# Variants of a minibinder against human CD40 ligand

Target, the THD domain of human CD40 ligand: IAAHVISEASSKTTSVLQWAEKGYYTMSNNLVTLENGKQLTVKRQGLYYIYAQVTFCSNREASSQAPFIASLCLKSPGRFERILLRAANTHSSAKPCGQQSIHLGGVFELQPGASVFVNVTDPSQVSHGTGFTSFGLLKL

Starting binder: MTLAELARQIEQNFGEVEEEMTRRERELRASGTEEDEKRVYEDLERKLREALEKAQRAIEDYEN

Modelled complex:
């Protein structure tokens, strides 16, 4: 059981990142699904290694005063949404914009029907394309 | 090998990609070009796929 998805730009005003399936090792059977373009949902209970890389560039838009924060979030059936991991990086005022990455990764127990997704401070600052921003999981 | 040891192996493999990426980003900011940036992120994508494939193989071996 495995999934690996690549970021897509979105015109939506949500802080939740959007993804697309790419690559031949992405499992798109019924055991892990990408739902609404934002969340990976698992059918089997177990331990999963869950990871995300978020690459951003603060010089494209908006305020550079607040840190850029990425959160890996979990929603389990019948439970409140919670943050599994959170990391931040400070913005650079350099021009042209320098790319900076946040890596999140860890092993978590997921219940059947649990969903994971990635929130960020400002989705418009996220870099899309080869190697910039990706999200995935592996069942152990 | 235990399940905990498998988990640590997977975490280590992905952690190596993260460490390399952090180092290369610093180098890009210091003296990189747009062409250098493209190469770095193409290399990162390849290394992440390799880490994913290696992890899948380790999980399969653990199950057998």
């Amino acid at each position: 059981i495995a999934a690996h998805v690549i970021s897509e730009a979105s015109s939506k005003t949500t802080s939740v990142l959007q993804w697309a399936e790419k690559g031949y090792y992405t499992m798109s059977n019924n055991l892990v699904t990408l739902e609404n373009g934002k969340q990976l949902t698992v059918k089997r209970q177990g331990l999963y290694y869950i990871y995300a890389q978020v690459t951003f560039c603060s010089n494209r838009e908006a305020s550079s005063q607040a840190p850029f924060i990425a959160s890996l979030c979990l929603k389990s059936p019948g439970r409140f949404e919670r943050i599994l991991l959170r990391a931040a990086n400070t913005h650079s005022s350099a021009k042209p914009c320098g790319q900076q990455s946040i890596h999140l990764g860890g092993v978590f127990e997921l219940q059947p029907g649990a969903s994971v997704f990635v929130n960020v401070t400002d989705p418009s600052q996220v870099s899309h394309g080869t190697g910039f921003t990706s999200f995935g999981l592996l069942k152990l | 090998m235990t399940l905990a040891e498998l988990a640590r192996q997977i975490e280590q493999n992905f952690g190596e990609v993260e460490e390399e990426m952090t180092r290369r980003e610093r180098e890009l900011r210091a003296s990189g070009t747009e062409e250098d940036e493209k190469r770095v992120y193409e290399d990162l994508e390849r290394k992440l796929r390799e880490a994913l494939e290696k992890a899948q193989r380790a999980i399969e071996d653990y199950e057998n």

All structures and effects described here were computed predictions, not measurements.

## E25N+Y41H+L48Y

In the starting binder, Glu25 (helix 1) touched target Gln100 and hydrogen-bonded to Ser101. On helix 2, Tyr41 lay against target Thr55, Gln99, Gly131 and Phe132, and Leu48 against His4. For this candidate, predicted affinity declined sharply, and the start remained the baseline.

The binder shifted: Asn25 bonded to the target Gly131 backbone, His41 kept only Gly131 and Phe132, and Tyr48 added target Tyr51 and Gln53. Shortening residues 25 and 41 may have removed anchors for the original placement.

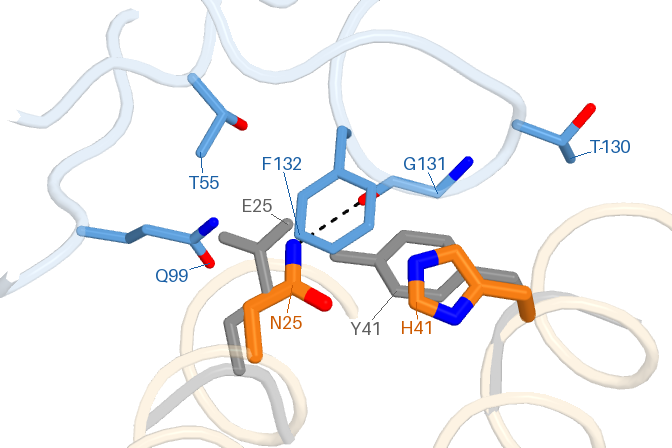
Y41H and E25N near target Thr55, Gln99 and Phe132, with the old binder laid onto the new pose (old side chains gray, new orange, target residues blue). Only one of the repeated predictions is pictured each time, with dashes for its possible hydrogen bonds; the discussion ignores those that don't recur across predictions.

## E25S+E37H

Binder Glu25 bonded to both the backbone and side chain of target Ser101, while Glu37 (helix 2) grazed target Gln99 and Phe132. Predicted binding under these edits was severely impaired, and neither was kept.

The candidate could not be placed reliably, leaving no contacts to interpret. Serine was plausibly too short to replace the glutamate's hydrogen bonds.

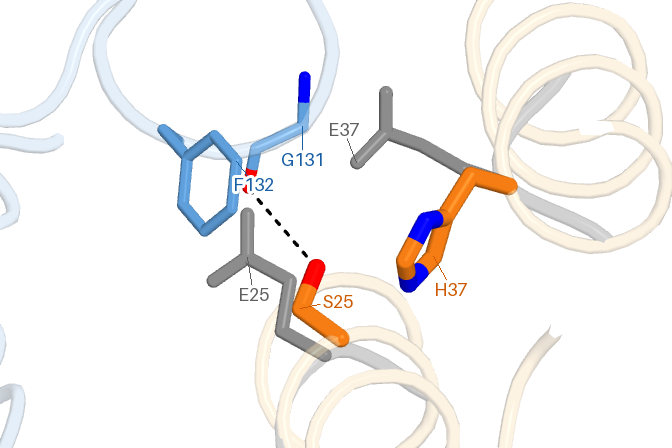
E25S and E37H with target Gly131 and Phe132, the old binder overlaid on the new pose.

## A55S+Q56I

On binder helix 2, Ala55 brushed target Leu138 and Gln56 rested against it. Against the baseline, this candidate was predicted to win on binding, and it became the new baseline.

Ser55 remained marginal, whereas Ile56 contacted target Tyr25 as well as Leu138. Binder Leu6 and Ile10 gained target Leu140, which Ile59 lost. Isoleucine probably suited this nonpolar patch better than an amide, although the edits were not separated.

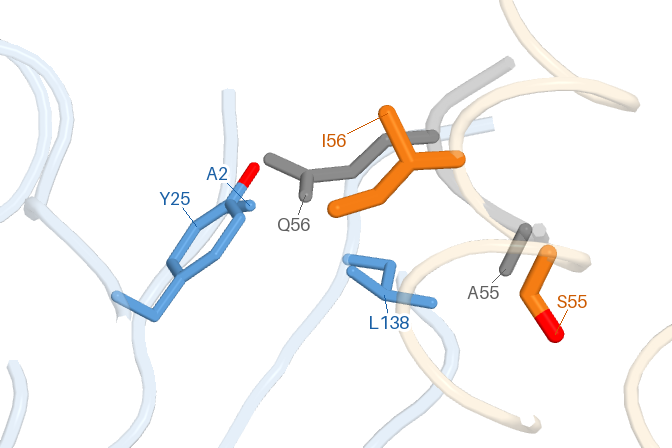
Q56I and A55S beside target Ala2, Tyr25 and Leu138.

## V17Y+R29N+L52I

On binder helix 1, Val17 had no stable contact and Arg29 skimmed target Ser92, Lys95, Gln99 and Gln100. Leu52 (helix 2) touched target His4, Tyr24, Tyr25 and Leu138. Modelling indicated improved binding, and all three edits were carried forward.

Tyr17 hydrogen-bonded to target Gln53 and touched His103. Asn29 met target Gly98 and bonded to the Gln99 backbone, while Ile52 sat against target His4, Tyr25 and Tyr51. Tyrosine may have bridged a gap that valine could not span, though any of the three could have contributed.

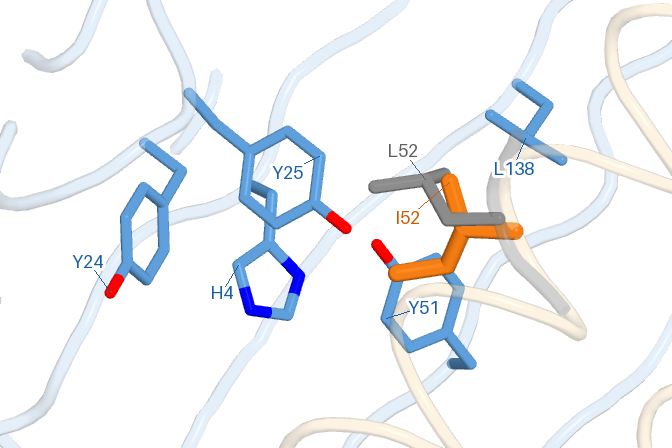
L52I among target His4, Tyr24, Tyr25, Tyr51 and Leu138.

## R49I+E63H

Binder Arg49 (helix 2) lay against target Tyr24 and Tyr25; Glu63, near the C-terminus, had no lasting contact. The edited sequence bound with about unchanged tightness in the prediction, so the baseline stood.

Ile49 kept only target Tyr24, His63 grazed Leu140, and binder Glu53 gained a hydrogen bond to Tyr24. Small gains and losses may have cancelled.

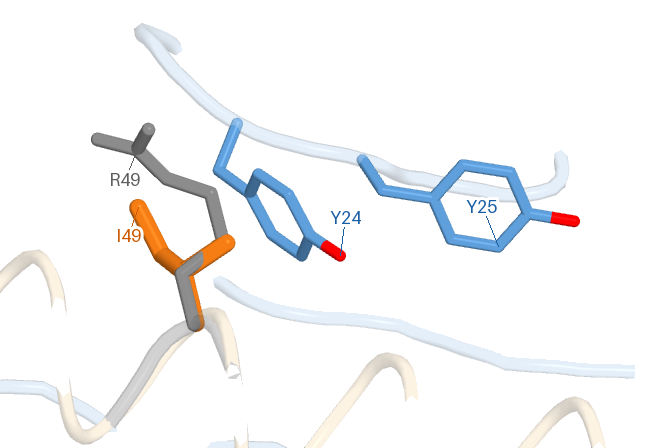
R49I beside target Tyr24 and Tyr25.

## L3V+A7N

Early in binder helix 1, Leu3 contacted target Leu47 and Leu140, and Ala7 lightly touched Val107 and Leu140. So edited, the binder was expected to bind about as strongly, and the edits were not retained.

Val3 only brushed target Leu47, while Asn7 settled against Val107. This end of the helix appeared to tolerate some redistribution of packing.

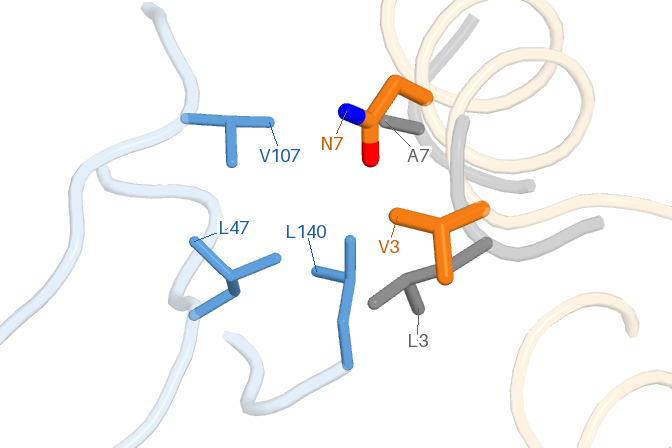
L3V and A7N near target Leu47, Val107 and Leu140.

## I10F+E11F+E37F

On binder helix 1, Ile10 touched target Tyr49 and Leu140, and Glu11 touched Tyr49 and Val107. Binder Glu37 skimmed target Cys97, Gln99 and Phe132. For this candidate, computed affinity fell steeply, leaving the baseline in place.

Phe10 and Phe11 kept those partners, Phe11 added target Gly106, and Phe37 met Gln99. However, binder Leu3 lost target Leu47, and binder Tyr17 and Met21 lost His103. The bulky rings may have kept helix 1 from seating along its length.

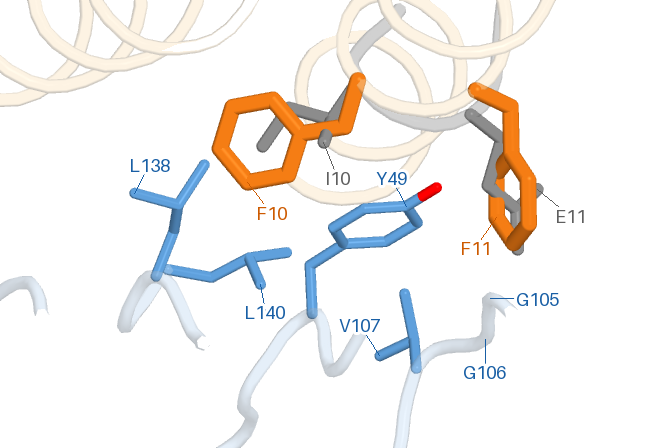
E11F and I10F against target Tyr49, Gly106, Val107 and Leu140.

## L3D+E18S+M21Q

Along binder helix 1, Leu3 touched target Leu47 and Leu140, Glu18 touched His103, and Met21 lay across Gln53, Ser101 and His103. Predicted binding was essentially preserved, and the baseline was unchanged.

Asp3 kept target Leu47 and Ser18 kept His103. Gln21 retained methionine's partners and hydrogen-bonded to target Gln53, Thr55 and His103. Polar groups give up water on burial, so these bonds may only have repaid that cost.

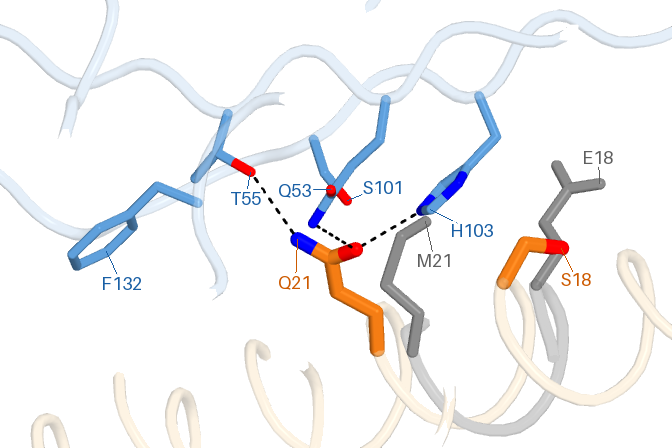
M21Q and E18S near target Gln53, Thr55, Ser101 and His103.

## E19A+N29V+R49I

Binder Glu19 (helix 1) had no stable partner, Asn29 engaged target Gly98 and the Gln99 backbone, and Arg49 touched target Tyr24 and Tyr25. The candidate was predicted to roughly tie with the baseline and was not adopted.

Ala19 stayed out of contact, and Ile49 kept target Tyr24. Val29 lost the Gln99 bond, but its backbone bonded to target Lys95, which perhaps compensated.

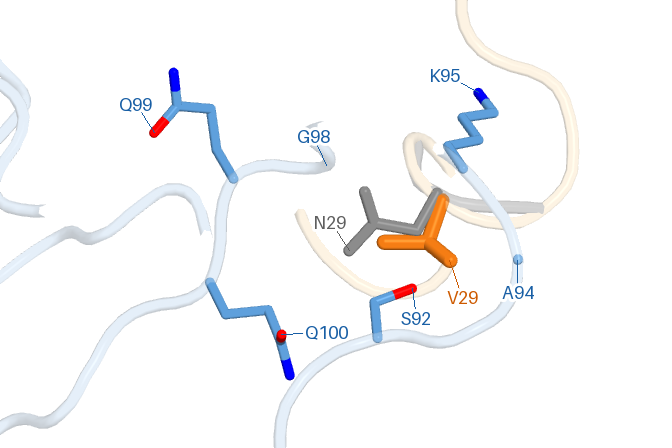
N29V beside target Lys95, Gly98 and Gln99.

## R49I+A58L

On binder helix 2, Arg49 rested on target Tyr24 and Tyr25, while Ala58 made no consistent contact. Modelling indicated slightly improved binding, and this candidate became the baseline.

Ile49 touched target Tyr24, Leu58 found no partner, and binder Asn29 gained target Ala94. Because R49I had appeared in two ties, Leu58 may have helped indirectly, but the contacts did not explain the gain.

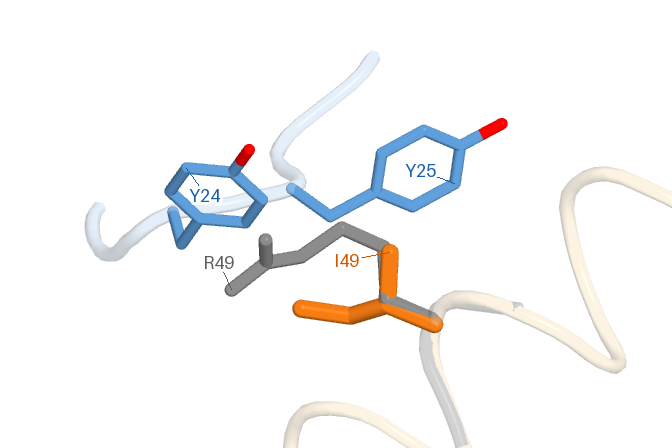
R49I with target Tyr24 and Tyr25.

## Y17V+Y41F+I56Q

Binder Tyr17 hydrogen-bonded to target Gln53, Tyr41 lay against Thr55, Gln99, Gly131 and Phe132, and Ile56 touched Leu138. The edited sequence bound far more loosely in the prediction and was set aside.

Val17 lost contact, whereas Phe41 kept all of tyrosine's partners. Gln56 retained target Leu138 and bonded to Tyr24. Undoing two earlier edits probably contributed, though a role for the Tyr41 hydroxyl could not be excluded.

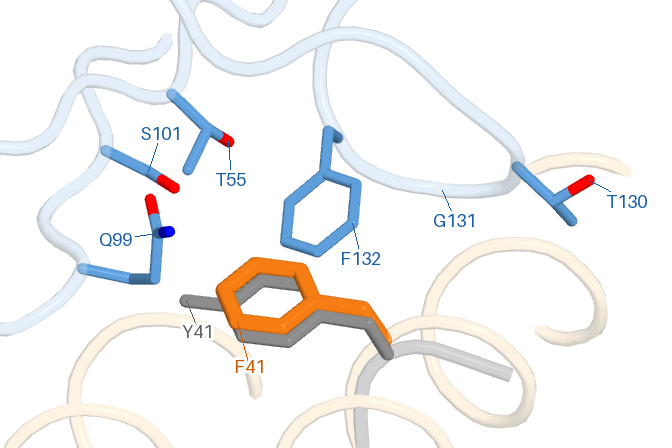
Y41F among target Thr55, Gln99, Gly131 and Phe132.

## F14V+E45T+I49R

Binder Phe14 (helix 1) contacted target Tyr49, Tyr51 and Leu138. On helix 2, Glu45 touched target Thr130 and Gly131, bonding to the latter's backbone, and binder Ile49 touched target Tyr24. With these edits, the binder was expected to bind less strongly, and the baseline stood.

Val14 touched target Tyr49 and His103 but lost Tyr51 and Leu138. Thr45 kept only the backbone bond, and Arg49 still met Tyr24. Reduced packing by the two shorter side chains was the likeliest cause.

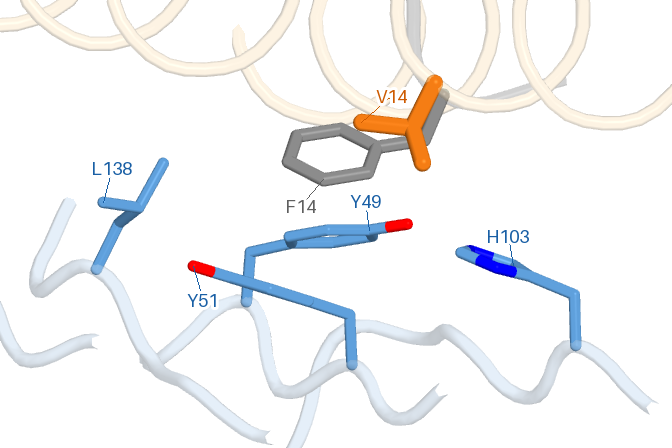
F14V near target Tyr49, Tyr51, His103 and Leu138.

## Y17V+I52V

Binder Tyr17 engaged target Gln53, and Ile52 sat against target His4 and Tyr51. For this candidate, predicted affinity declined, and neither edit was kept.

Val17 again made no stable contact, and Val52 touched only target Tyr25. Both valines seemed too short to reach the target's strands, although their separate costs were unknown.

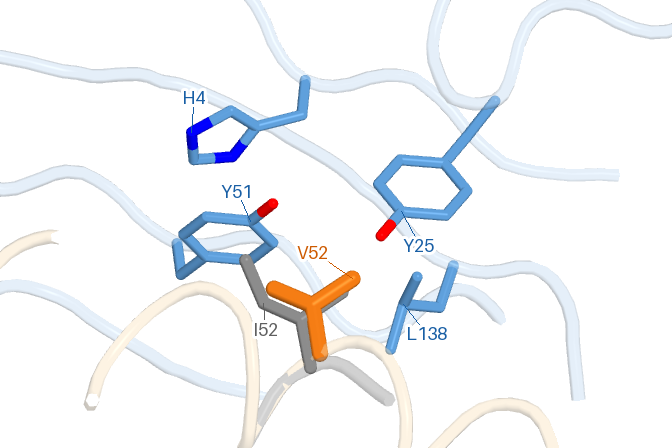
I52V with target His4, Tyr25, Tyr51 and Leu138.

## E18A+N29Q

Binder Glu18 touched target His103, while Asn29 touched Ala94 and bonded to the Gln99 backbone. Modelled binding under these edits was largely preserved, and the baseline was retained.

Ala18 still met target His103, suggesting that this contact needed no charge. Gln29 kept the Gln99 bond and added bonds to target His91 and, through its backbone, Lys95. Such bonds, probably exposed to competing water, may have been worth little.

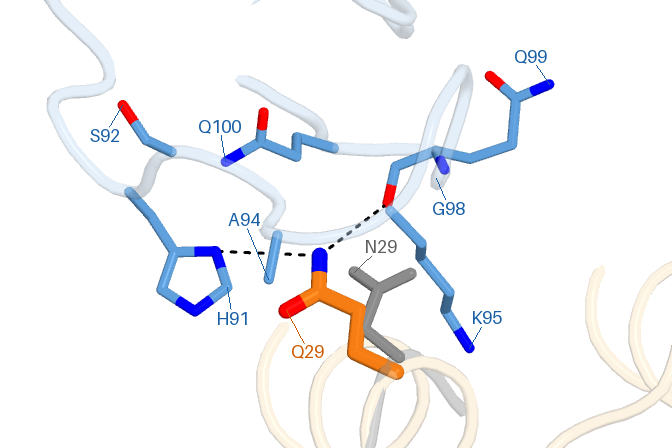
N29Q near target His91, Ala94, Lys95 and Gln99.

## A7F+I10F+M21I

On binder helix 1, Ala7 grazed target Val107 and Leu140, Ile10 touched target Tyr49 and Leu140, and Met21 touched Gln53 and Ser101. Against the baseline, the candidate was predicted to lose heavily on binding, and it was dropped.

Phe7 met target Tyr49 and Val107, Phe10 kept isoleucine's partners, and Ile21 touched only His103. Binder Leu3 lost target Leu47 and Leu140, and Leu6 also lost Leu140. As in the earlier I10F candidate, added bulk may have lifted the start of the helix.

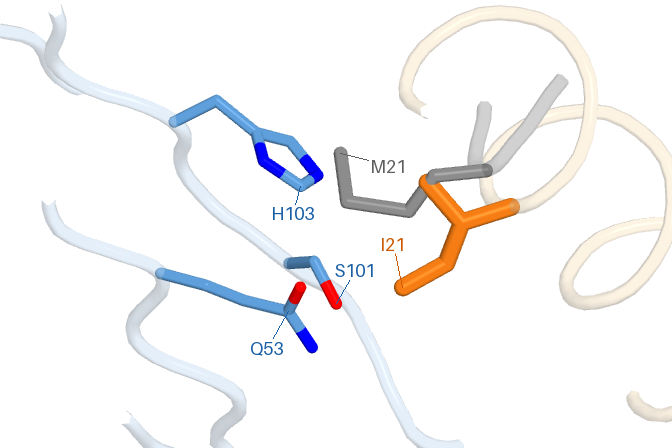
M21I beside target Gln53, Ser101 and His103.

## Y17V+N29Q+E34P

Binder Tyr17 bonded to target Gln53, Asn29 engaged Ala94 and the Gln99 backbone, and Glu34, early in helix 2, brushed target Pro96. Modelling indicated impaired binding, and the baseline stood.

Val17 and Pro34 lacked stable contacts, Gln29 kept the Gln99 bond, and binder Met21 lost target Gln53 and Ser101. Since N29Q had been tolerated before, removal of Tyr17 was the likelier cause, though proline may also have disturbed the backbone.

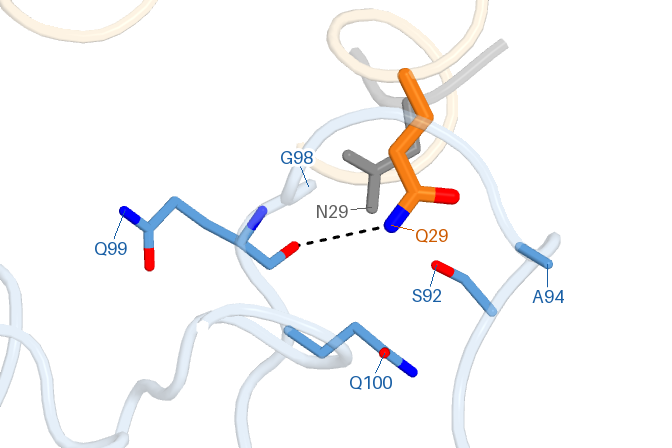
N29Q with target Ala94, Gly98 and Gln99.

## Final design and the target's preferences

The best design carried V17Y+R29N+R49I+L52I+A55S+Q56I+A58L. It was predicted to bind far better than the start, with a confidently modelled interface.

Final binder: MTLAELARQIEQNFGEYEEEMTRRERELNASGTEEDEKRVYEDLERKLIEAIEKSIRLIEDYEN

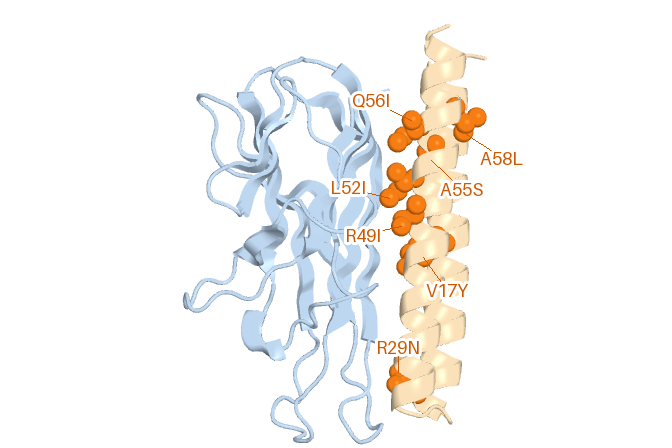
The final complex, with the target pale blue, the binder pale orange and side chains that differ from the start as orange spheres.

Because edits always came in groups, preferences at single positions remained inferences. On binder helix 1, the predictions favored aliphatic Ile10 against target Tyr49 and Leu140, and aromatic Phe14 against target Tyr49, Tyr51 and Leu138. They also favored long hydrogen-bonding side chains, with Tyr17 reaching target Gln53 and Glu25 reaching Ser101. Between these, an unbranched methionine or glutamine served at position 21.

On binder helix 2, they favored Tyr41 and Glu45 against the target's Thr130–Phe132 loop, Ile52 against target His4 and Tyr51, and nonpolar Ile56 and Ile59 against Leu138.

Binder positions 3, 18, 29 and 49 accepted varied side chains, and extra hydrogen bonds did not reliably help. The predictions disfavored shortening binder residues 14, 17, 25, 41, 45 or 52, and crowding positions 7, 10 and 11 with aromatic rings.